Tuning a minibinder against a DUF4174 protein

The starting design is a 63-residue minibinder that rests its second and third helices against a DUF4174 domain-containing protein from Cyclobacterium. Every structure and binding outcome described here comes from computational prediction, not measurement.

Target sequence: MFYLLTLLSLSLMINDPDPTTLKELQWKNRILLIFPGEQTKKLPELAWAEDLEEKLADRDLIYFTLGDSLSGNSDFTFSESYRHTLRKKYAPGCNMGCYVLIGKDGGAKLKKEQARVNWAELFATIDAMPMRIREMKRSENGTRR

Starting design: NNFPGFPAEEYFTEQELIMMYLMGYDEAKLAEDAEKYGMTEEEFAAFLDFFEKFKEYMDKLLQ

A model of the two together, with the target as the first chain:
Amino acid sequence: MFYLLTLLSLSLMINDPDPTTLKELQWKNRILLIFPGEQTKKLPELAWAEDLEEKLADRDLIYFTLGDSLSGNSDFTFSESYRHTLRKKYAPGCNMGCYVLIGKDGGAKLKKEQARVNWAELFATIDAMPMRIREMKRSENGTRR
Amino acid sequence: NNFPGFPAEEYFTEQELIMMYLMGYDEAKLAEDAEKYGMTEEEFAAFLDFFEKFKEYMDKLLQ
């Protein structure tokens, strides 16, 4: 009895993190927003590769799939109302499924309407960004913080 | 005093830059200013490069 109540108390001390926003992630992460198509009802496919998680982390790139539920490669969440705001802002006219790359400055850098996420194109786009060029030089010298 | 490649006088007075130096602003703290002033990624990268050179100048000046 006491042992069970102690376990319940420990469980109740662990709270879900508060929802975030794109503004709170600004200058910390690059963001890929992935939306289902209005006509197809399908999300663009994620093309998984052996080193994908490392390549995403190296670029501070987090993604969110904004289907019926939220998923992604991080513990960050968006409130349901904020997800609707994001869909209206970034996915107008998205018939077949689309994704939008948000830079560290909070600006939309690339939008594609495609059935599959093109990681090579996204990484090439990020690697040309001024902050990414700076990050790569610091990492090459072993001084990244 | 200005350094090439970043128009520091559009954002900060000399006194503000000196205070930021003395307080030891890191990149995360400078990003708060980038957000406040709505800097683009190009502008913030230039600002970071400028501030590194400004810190070197101040280090030399105070030796």

On binder helix 2, A31 and A34 lie against the target's W27, E35 leans on its K23, and E27 forms salt bridges with its R134 and R138. Helix 3 covers the target's D105, M129, P130 and M131, with the binder's F44 between W27 and M131. Farther along, the binder's D49 and E52 pair with R134. Each variant below mutates the binder and is compared with the working design, the best one so far.

What does A45V do in helix 3, where alanine touches the target's P130? Prediction: The mutation is computed to be favorable and is carried forward. Valine reaches M131 and R134 as well as P130, probably filling space that alanine leaves empty. The binder's E41 also gains a hydrogen bond to the target's K104 backbone.

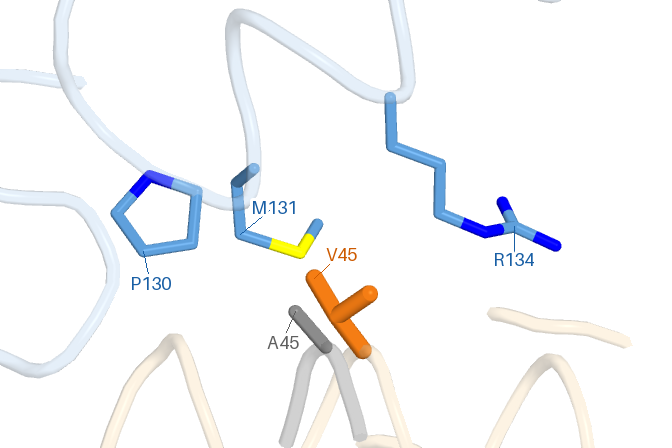
A45V beside the target's P130, M131 and R134, with the old side chain gray, the new one orange and target residues blue. Here and below, any dashes link polar atoms that lie close in one sampled model; the text goes by what most predictions agree on, which may be fewer bonds.

How does T40P fare in the loop before helix 3, where threonine only grazes the target's W27 and D105? Prediction: It is computed to be unfavorable. Proline is just as peripheral, but neighboring E41 loses its bond to the K104 backbone. The rigid ring may alter how the helix begins.

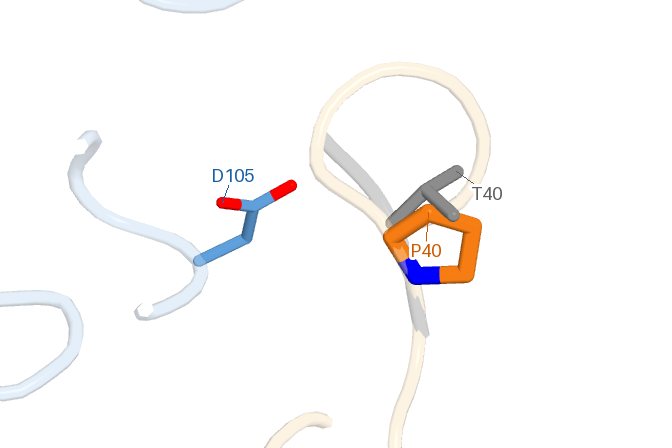
T40P near the target's D105.

What about V45M, replacing the valine nestled against the target's P130, M131 and R134? Prediction: This variant is computed to be strongly unfavorable, with no reliable binding arrangement. A space that suits valine is probably too shallow for methionine's long chain.

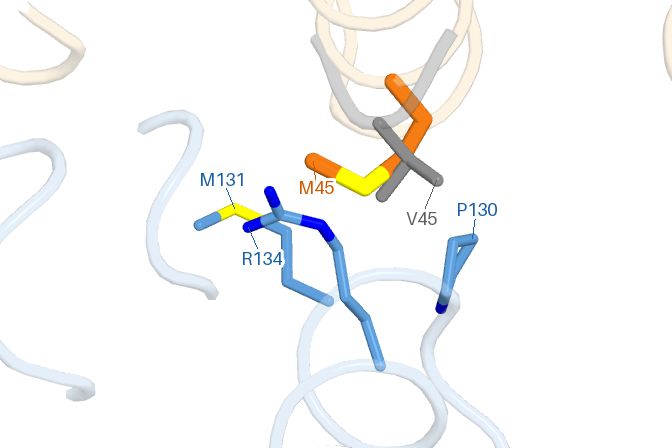
V45M with the target's P130, M131 and R134.

E41 in helix 3 touches the target's W27, D105, P130 and M131 and hydrogen-bonds to the K104 and M131 backbones, with its charge close to that of D105. What follows from E41D? Prediction: The change is computed to be favorable and joins the working design. Aspartate gives up W27 and K104 but keeps the other contacts, including a hydrogen bond from its own backbone to D105. The shorter acid no longer crowds D105 with like charge, which may explain the gain. Meanwhile, the target's R138 switches its salt bridge from E52 to E27.

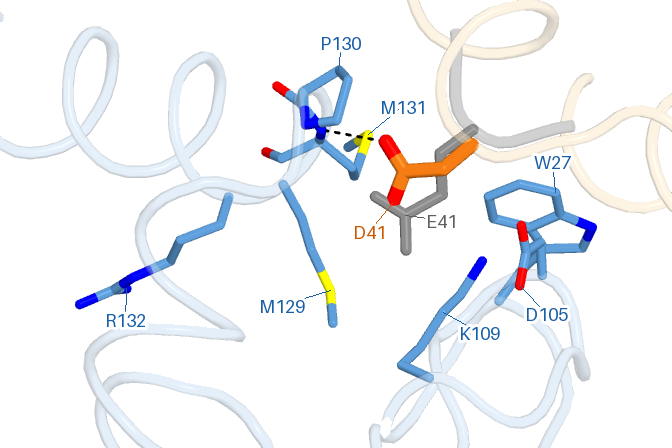
E41D among the target's W27, D105, K109 and M129 through R132.

E27 in helix 2 now pairs with the target's R138. What happens with E27Q? Prediction: The result is computed to be highly unfavorable, and the binder finds no convincing placement. Glutamine has nearly the same shape as glutamate, so the missing negative charge is the likely cause.

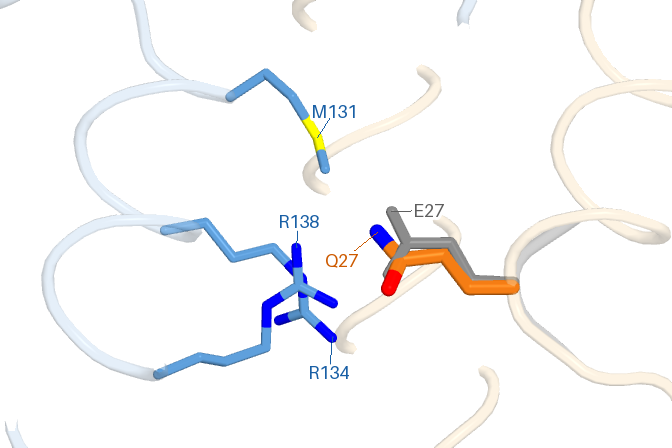
E27Q overlaid on the working design's pose, with the target's M131, R134 and R138.

And E27P, at the same salt bridge to R138? Prediction: This too is computed to be strongly unfavorable, leaving the docking uncertain. Proline removes the charge and may also disturb the helix backbone.

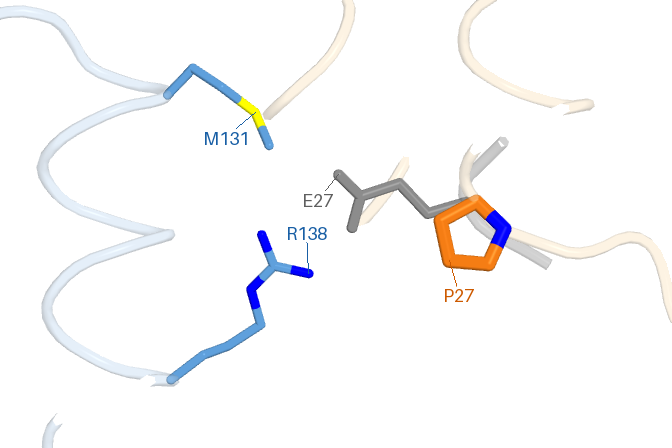
E27P overlaid on the working design's pose, near the target's M131 and R138.

How does E52D affect helix 3, where glutamate pairs with the target's R134? Prediction: The swap is computed to be roughly neutral, and E52 stays. Aspartate keeps the salt bridge, suggesting that charge matters more than length here. Elsewhere, V45 loses touch with R134, and E35 trades packing against K23 for a salt bridge to it.

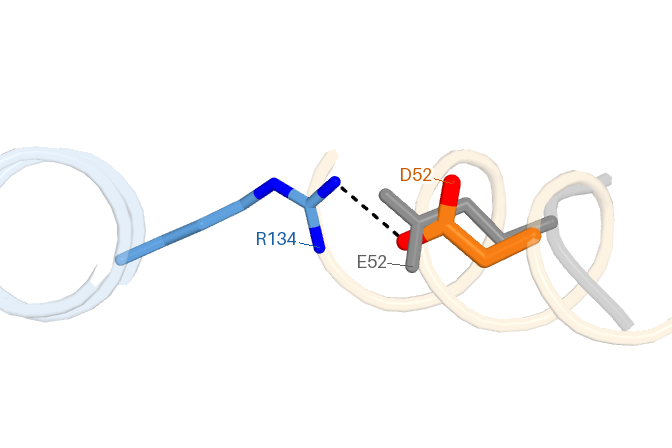
E52D next to the target's R134.

What comes of T40S, at the loop threonine that skims the target's W27 and D105? Prediction: Little changes, as the variant is computed to be about equivalent, so T40 remains. Serine makes the same faint contact, and threonine's extra methyl group seems to contribute little.

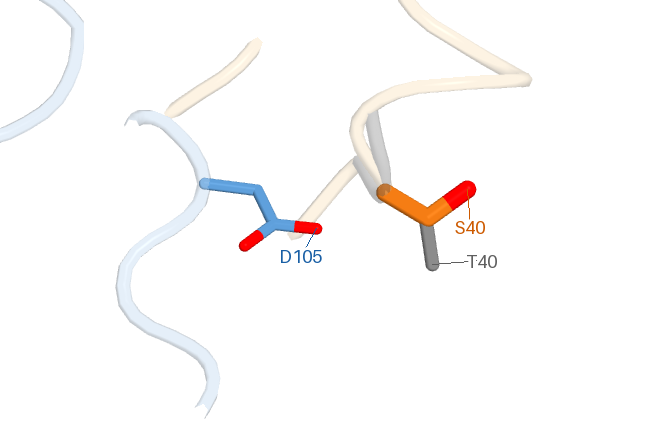
T40S near the target's D105.

E35 in helix 2 rests against the target's K23. What is the effect of E35Q? Prediction: Glutamine is computed to be favorable and enters the working design. It still lies along K23 and adds hydrogen bonds to that residue's backbone and to the target's Q26. An amide can donate hydrogen bonds as well as accept them, which likely suits this polar patch better than an acid does.

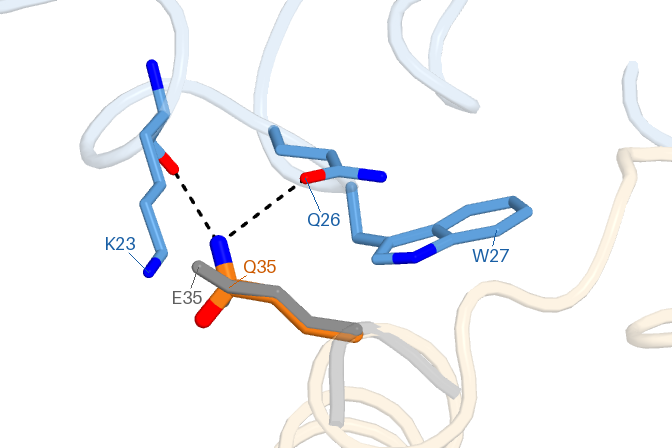
E35Q with the target's K23, Q26 and W27.

What does D49W do to helix 3, where aspartate forms a salt bridge with the target's R134? Prediction: It is computed to be unfavorable by a wide margin. Tryptophan finds no lasting contact, the binder shifts, and the Q35 bond to Q26 and V45 contact with R134 disappear. The lost charge, the added bulk or both could be responsible.

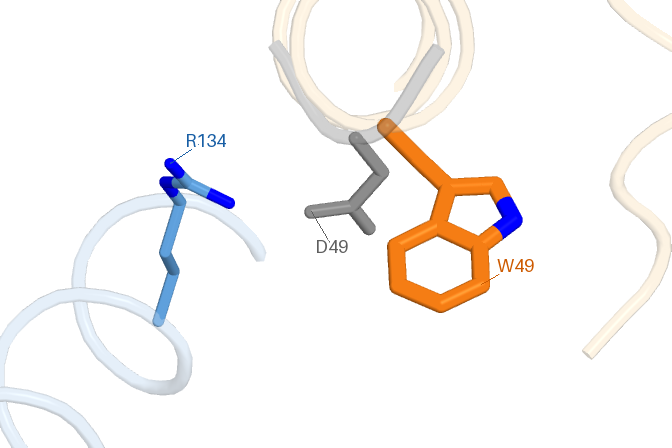
D49W beside the target's R134.

How does A31L play out in helix 2, where alanine sits on the target's W27? Prediction: The larger residue is computed to be unfavorable. Leucine still meets W27, and Q35 now does too, but A34 loses that ring and Q35 leaves K23. The extra volume seems to push the helix out of its close fit.

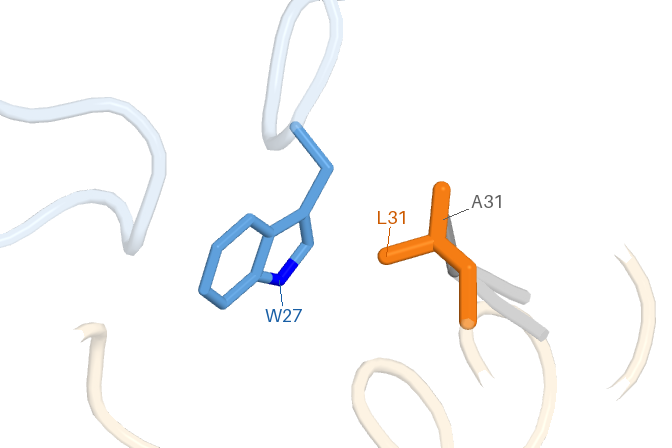
A31L against the target's W27.

Q35 hydrogen-bonds to the target's Q26 and K23 backbone. What if it becomes arginine, in Q35R? Prediction: This mutation is computed to be unfavorable. Arginine touches and hydrogen-bonds with K23 and Q26 in a rearranged pattern, but brings a positive charge near the target's K28. Repulsion there may outweigh those contacts.

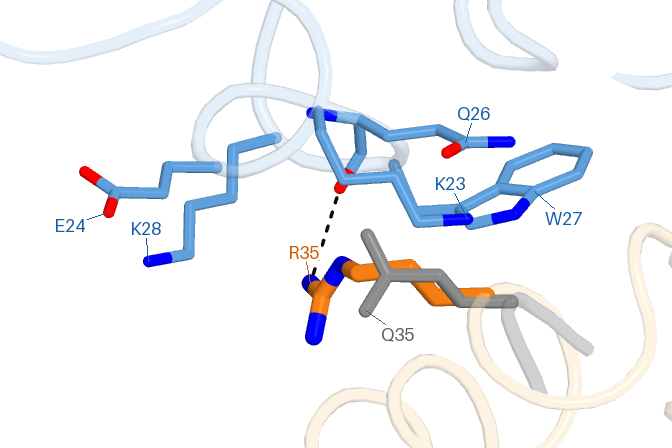
Q35R among the target's K23, E24, Q26, W27 and K28.

L48 in helix 3 lies against the target's M131 and R134. What does L48E bring? Prediction: The variant is computed to be strongly unfavorable. Glutamate forms salt bridges with R134 and R138, but the M131 contact goes, and E27 loses its pairing with R134. The new acid apparently sacrifices hydrophobic packing while competing for an arginine that already has partners.

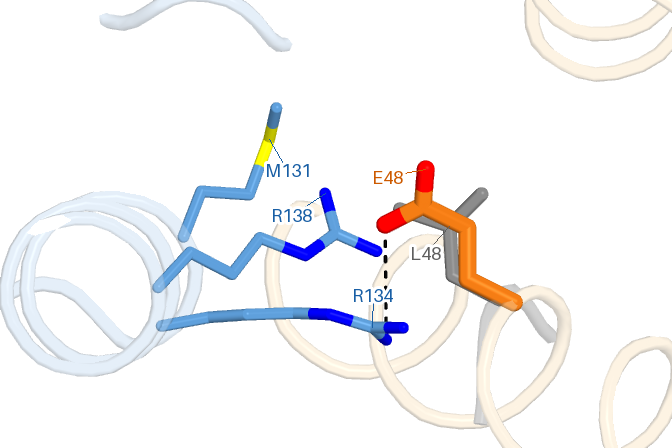
L48E with the target's M131, R134 and R138.

What about M39N, at a loop methionine that just brushes the target's W27 and D105? Prediction: The effect is computed to be large and unfavorable. Asparagine is equally marginal to the interface, and V45 slips off R134. These contacts do not account for so large a drop, though methionine may help support the binder's own fold.

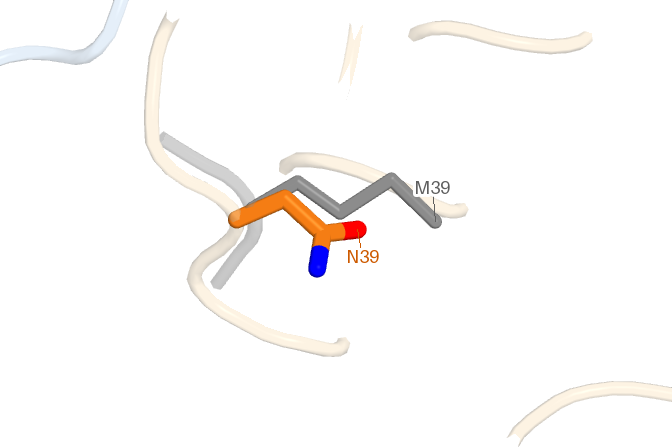
M39N in the binder's loop, with no target residue close enough to draw.

In the working design, E52 now pairs with the target's R134 and R138. How does E52M compare? Prediction: Methionine is computed to be very unfavorable. It hardly reaches R134, the binder moves, and E27 loses its own bridge to that arginine. An uncharged chain probably cannot hold this end of the interface.

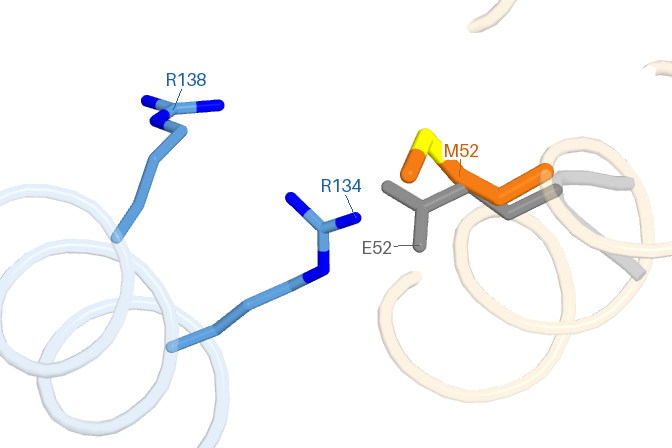
E52M near the target's R134 and R138.

What happens with Q35D, replacing the amide that bonds to the target's Q26 and K23 backbone? Prediction: It is computed to be strongly unfavorable. Aspartate gains a salt bridge with K23 but loses glutamine's hydrogen bonds and packing. Like the original glutamate it cannot donate a side-chain hydrogen bond, and it may also be too short.

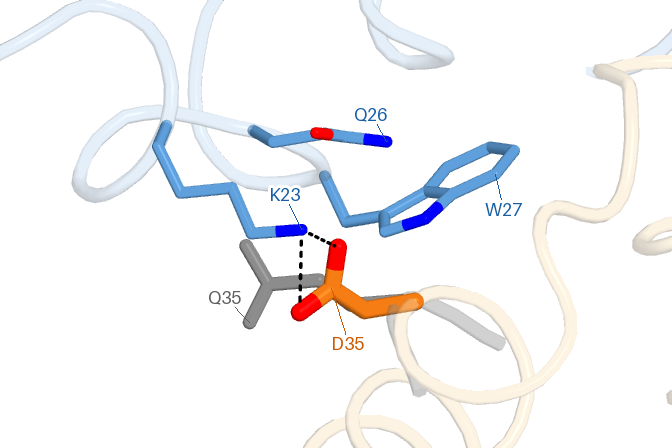
Q35D with the target's K23, Q26 and W27.

How does E52R fare in place of the glutamate bridging the target's R134 and R138? Prediction: The charge reversal is computed to be highly unfavorable, and no dependable complex emerges. The new arginine would face the target's arginines, presumably turning attraction into repulsion.

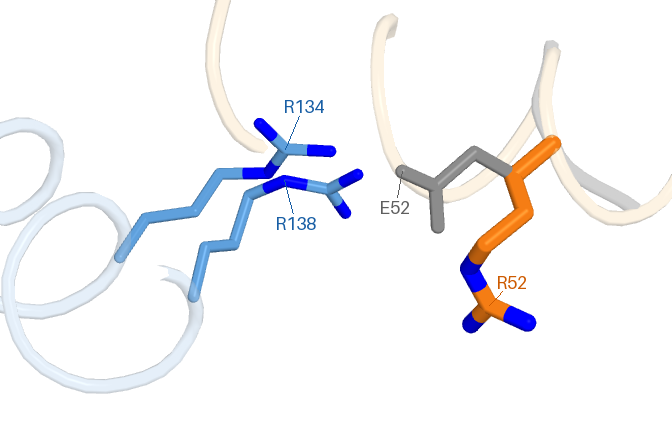
E52R overlaid on the working design's pose, with the target's R134 and R138.

E27 currently pairs with the target's R134. What does E27I do? Prediction: Isoleucine is computed to be strongly unfavorable, with no trustworthy binding position. Amide, ring and branched hydrocarbon all give the same result here, pointing to the negative charge as the feature that matters.

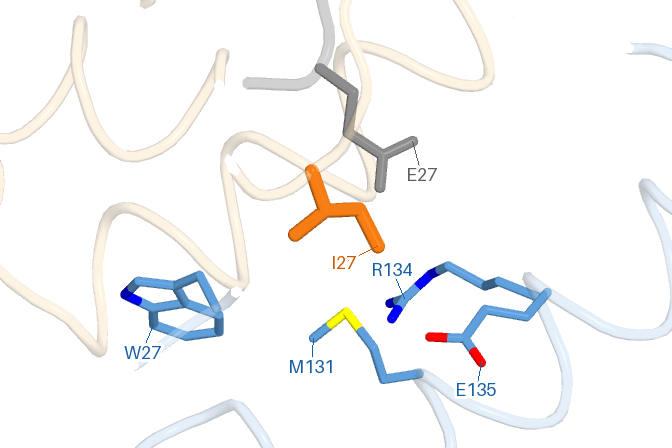
E27I near the target's W27, M131, R134 and E135.

What follows from L48D, at the leucine contacting the target's M131 and R134? Prediction: This change is computed to be very unfavorable. Like glutamate, aspartate bridges to R134 and R138 and abandons M131, this time with E52 losing its link to R134. Again, new salt bridges seem a poor trade for hydrophobic contact.

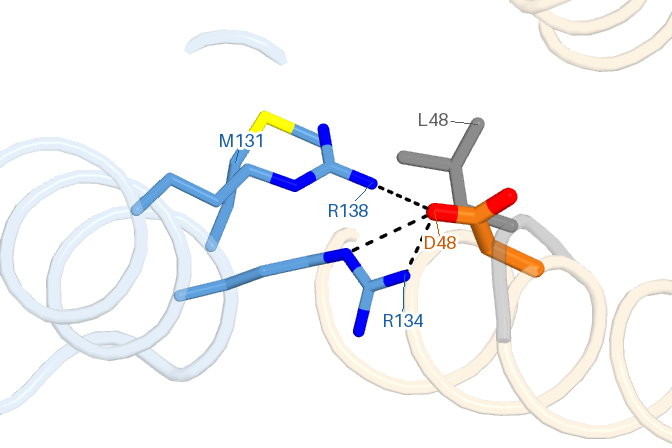
L48D with the target's M131, R134 and R138.

The best design overall carries A45V, E41D and E35Q. It is computed to be far more favorable than the start, with a confidently predicted interface.

Final design: NNFPGFPAEEYFTEQELIMMYLMGYDEAKLAEDAQKYGMTDEEFVAFLDFFEKFKEYMDKLLQ

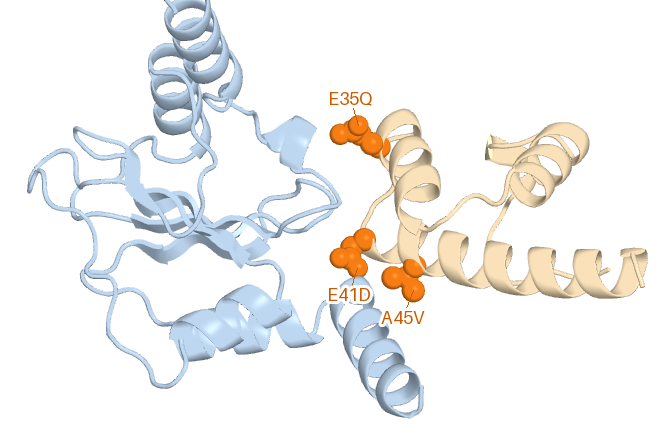
The final complex, with the target pale blue, the binder pale orange and side chains that differ from the start as orange spheres.

For this target, the predictions favor a closely fitted hydrophobic center bordered by specific polar contacts. The binder's A31, A34 and F44 cover the target's W27, while F44, V45 and L48 meet its M131. Size matters: alanine is preferred to leucine at binder position 31, and valine to either alanine or methionine at 45. A34 and F44 were never varied, so their roles rest on contacts alone.

Around that center, the predictions favor acids at binder positions 27, 49 and 52 facing the target's R134 and R138, a short acid at 41 beside its D105 and M131 backbone, and a neutral amide at 35 for its K23 and Q26. They argue against removing the acids that face the arginines, placing another at 48, or putting either charge at 35. Even the binder's loop, which scarcely meets the target, is best left with methionine at 39 and threonine or serine, not proline, at 40.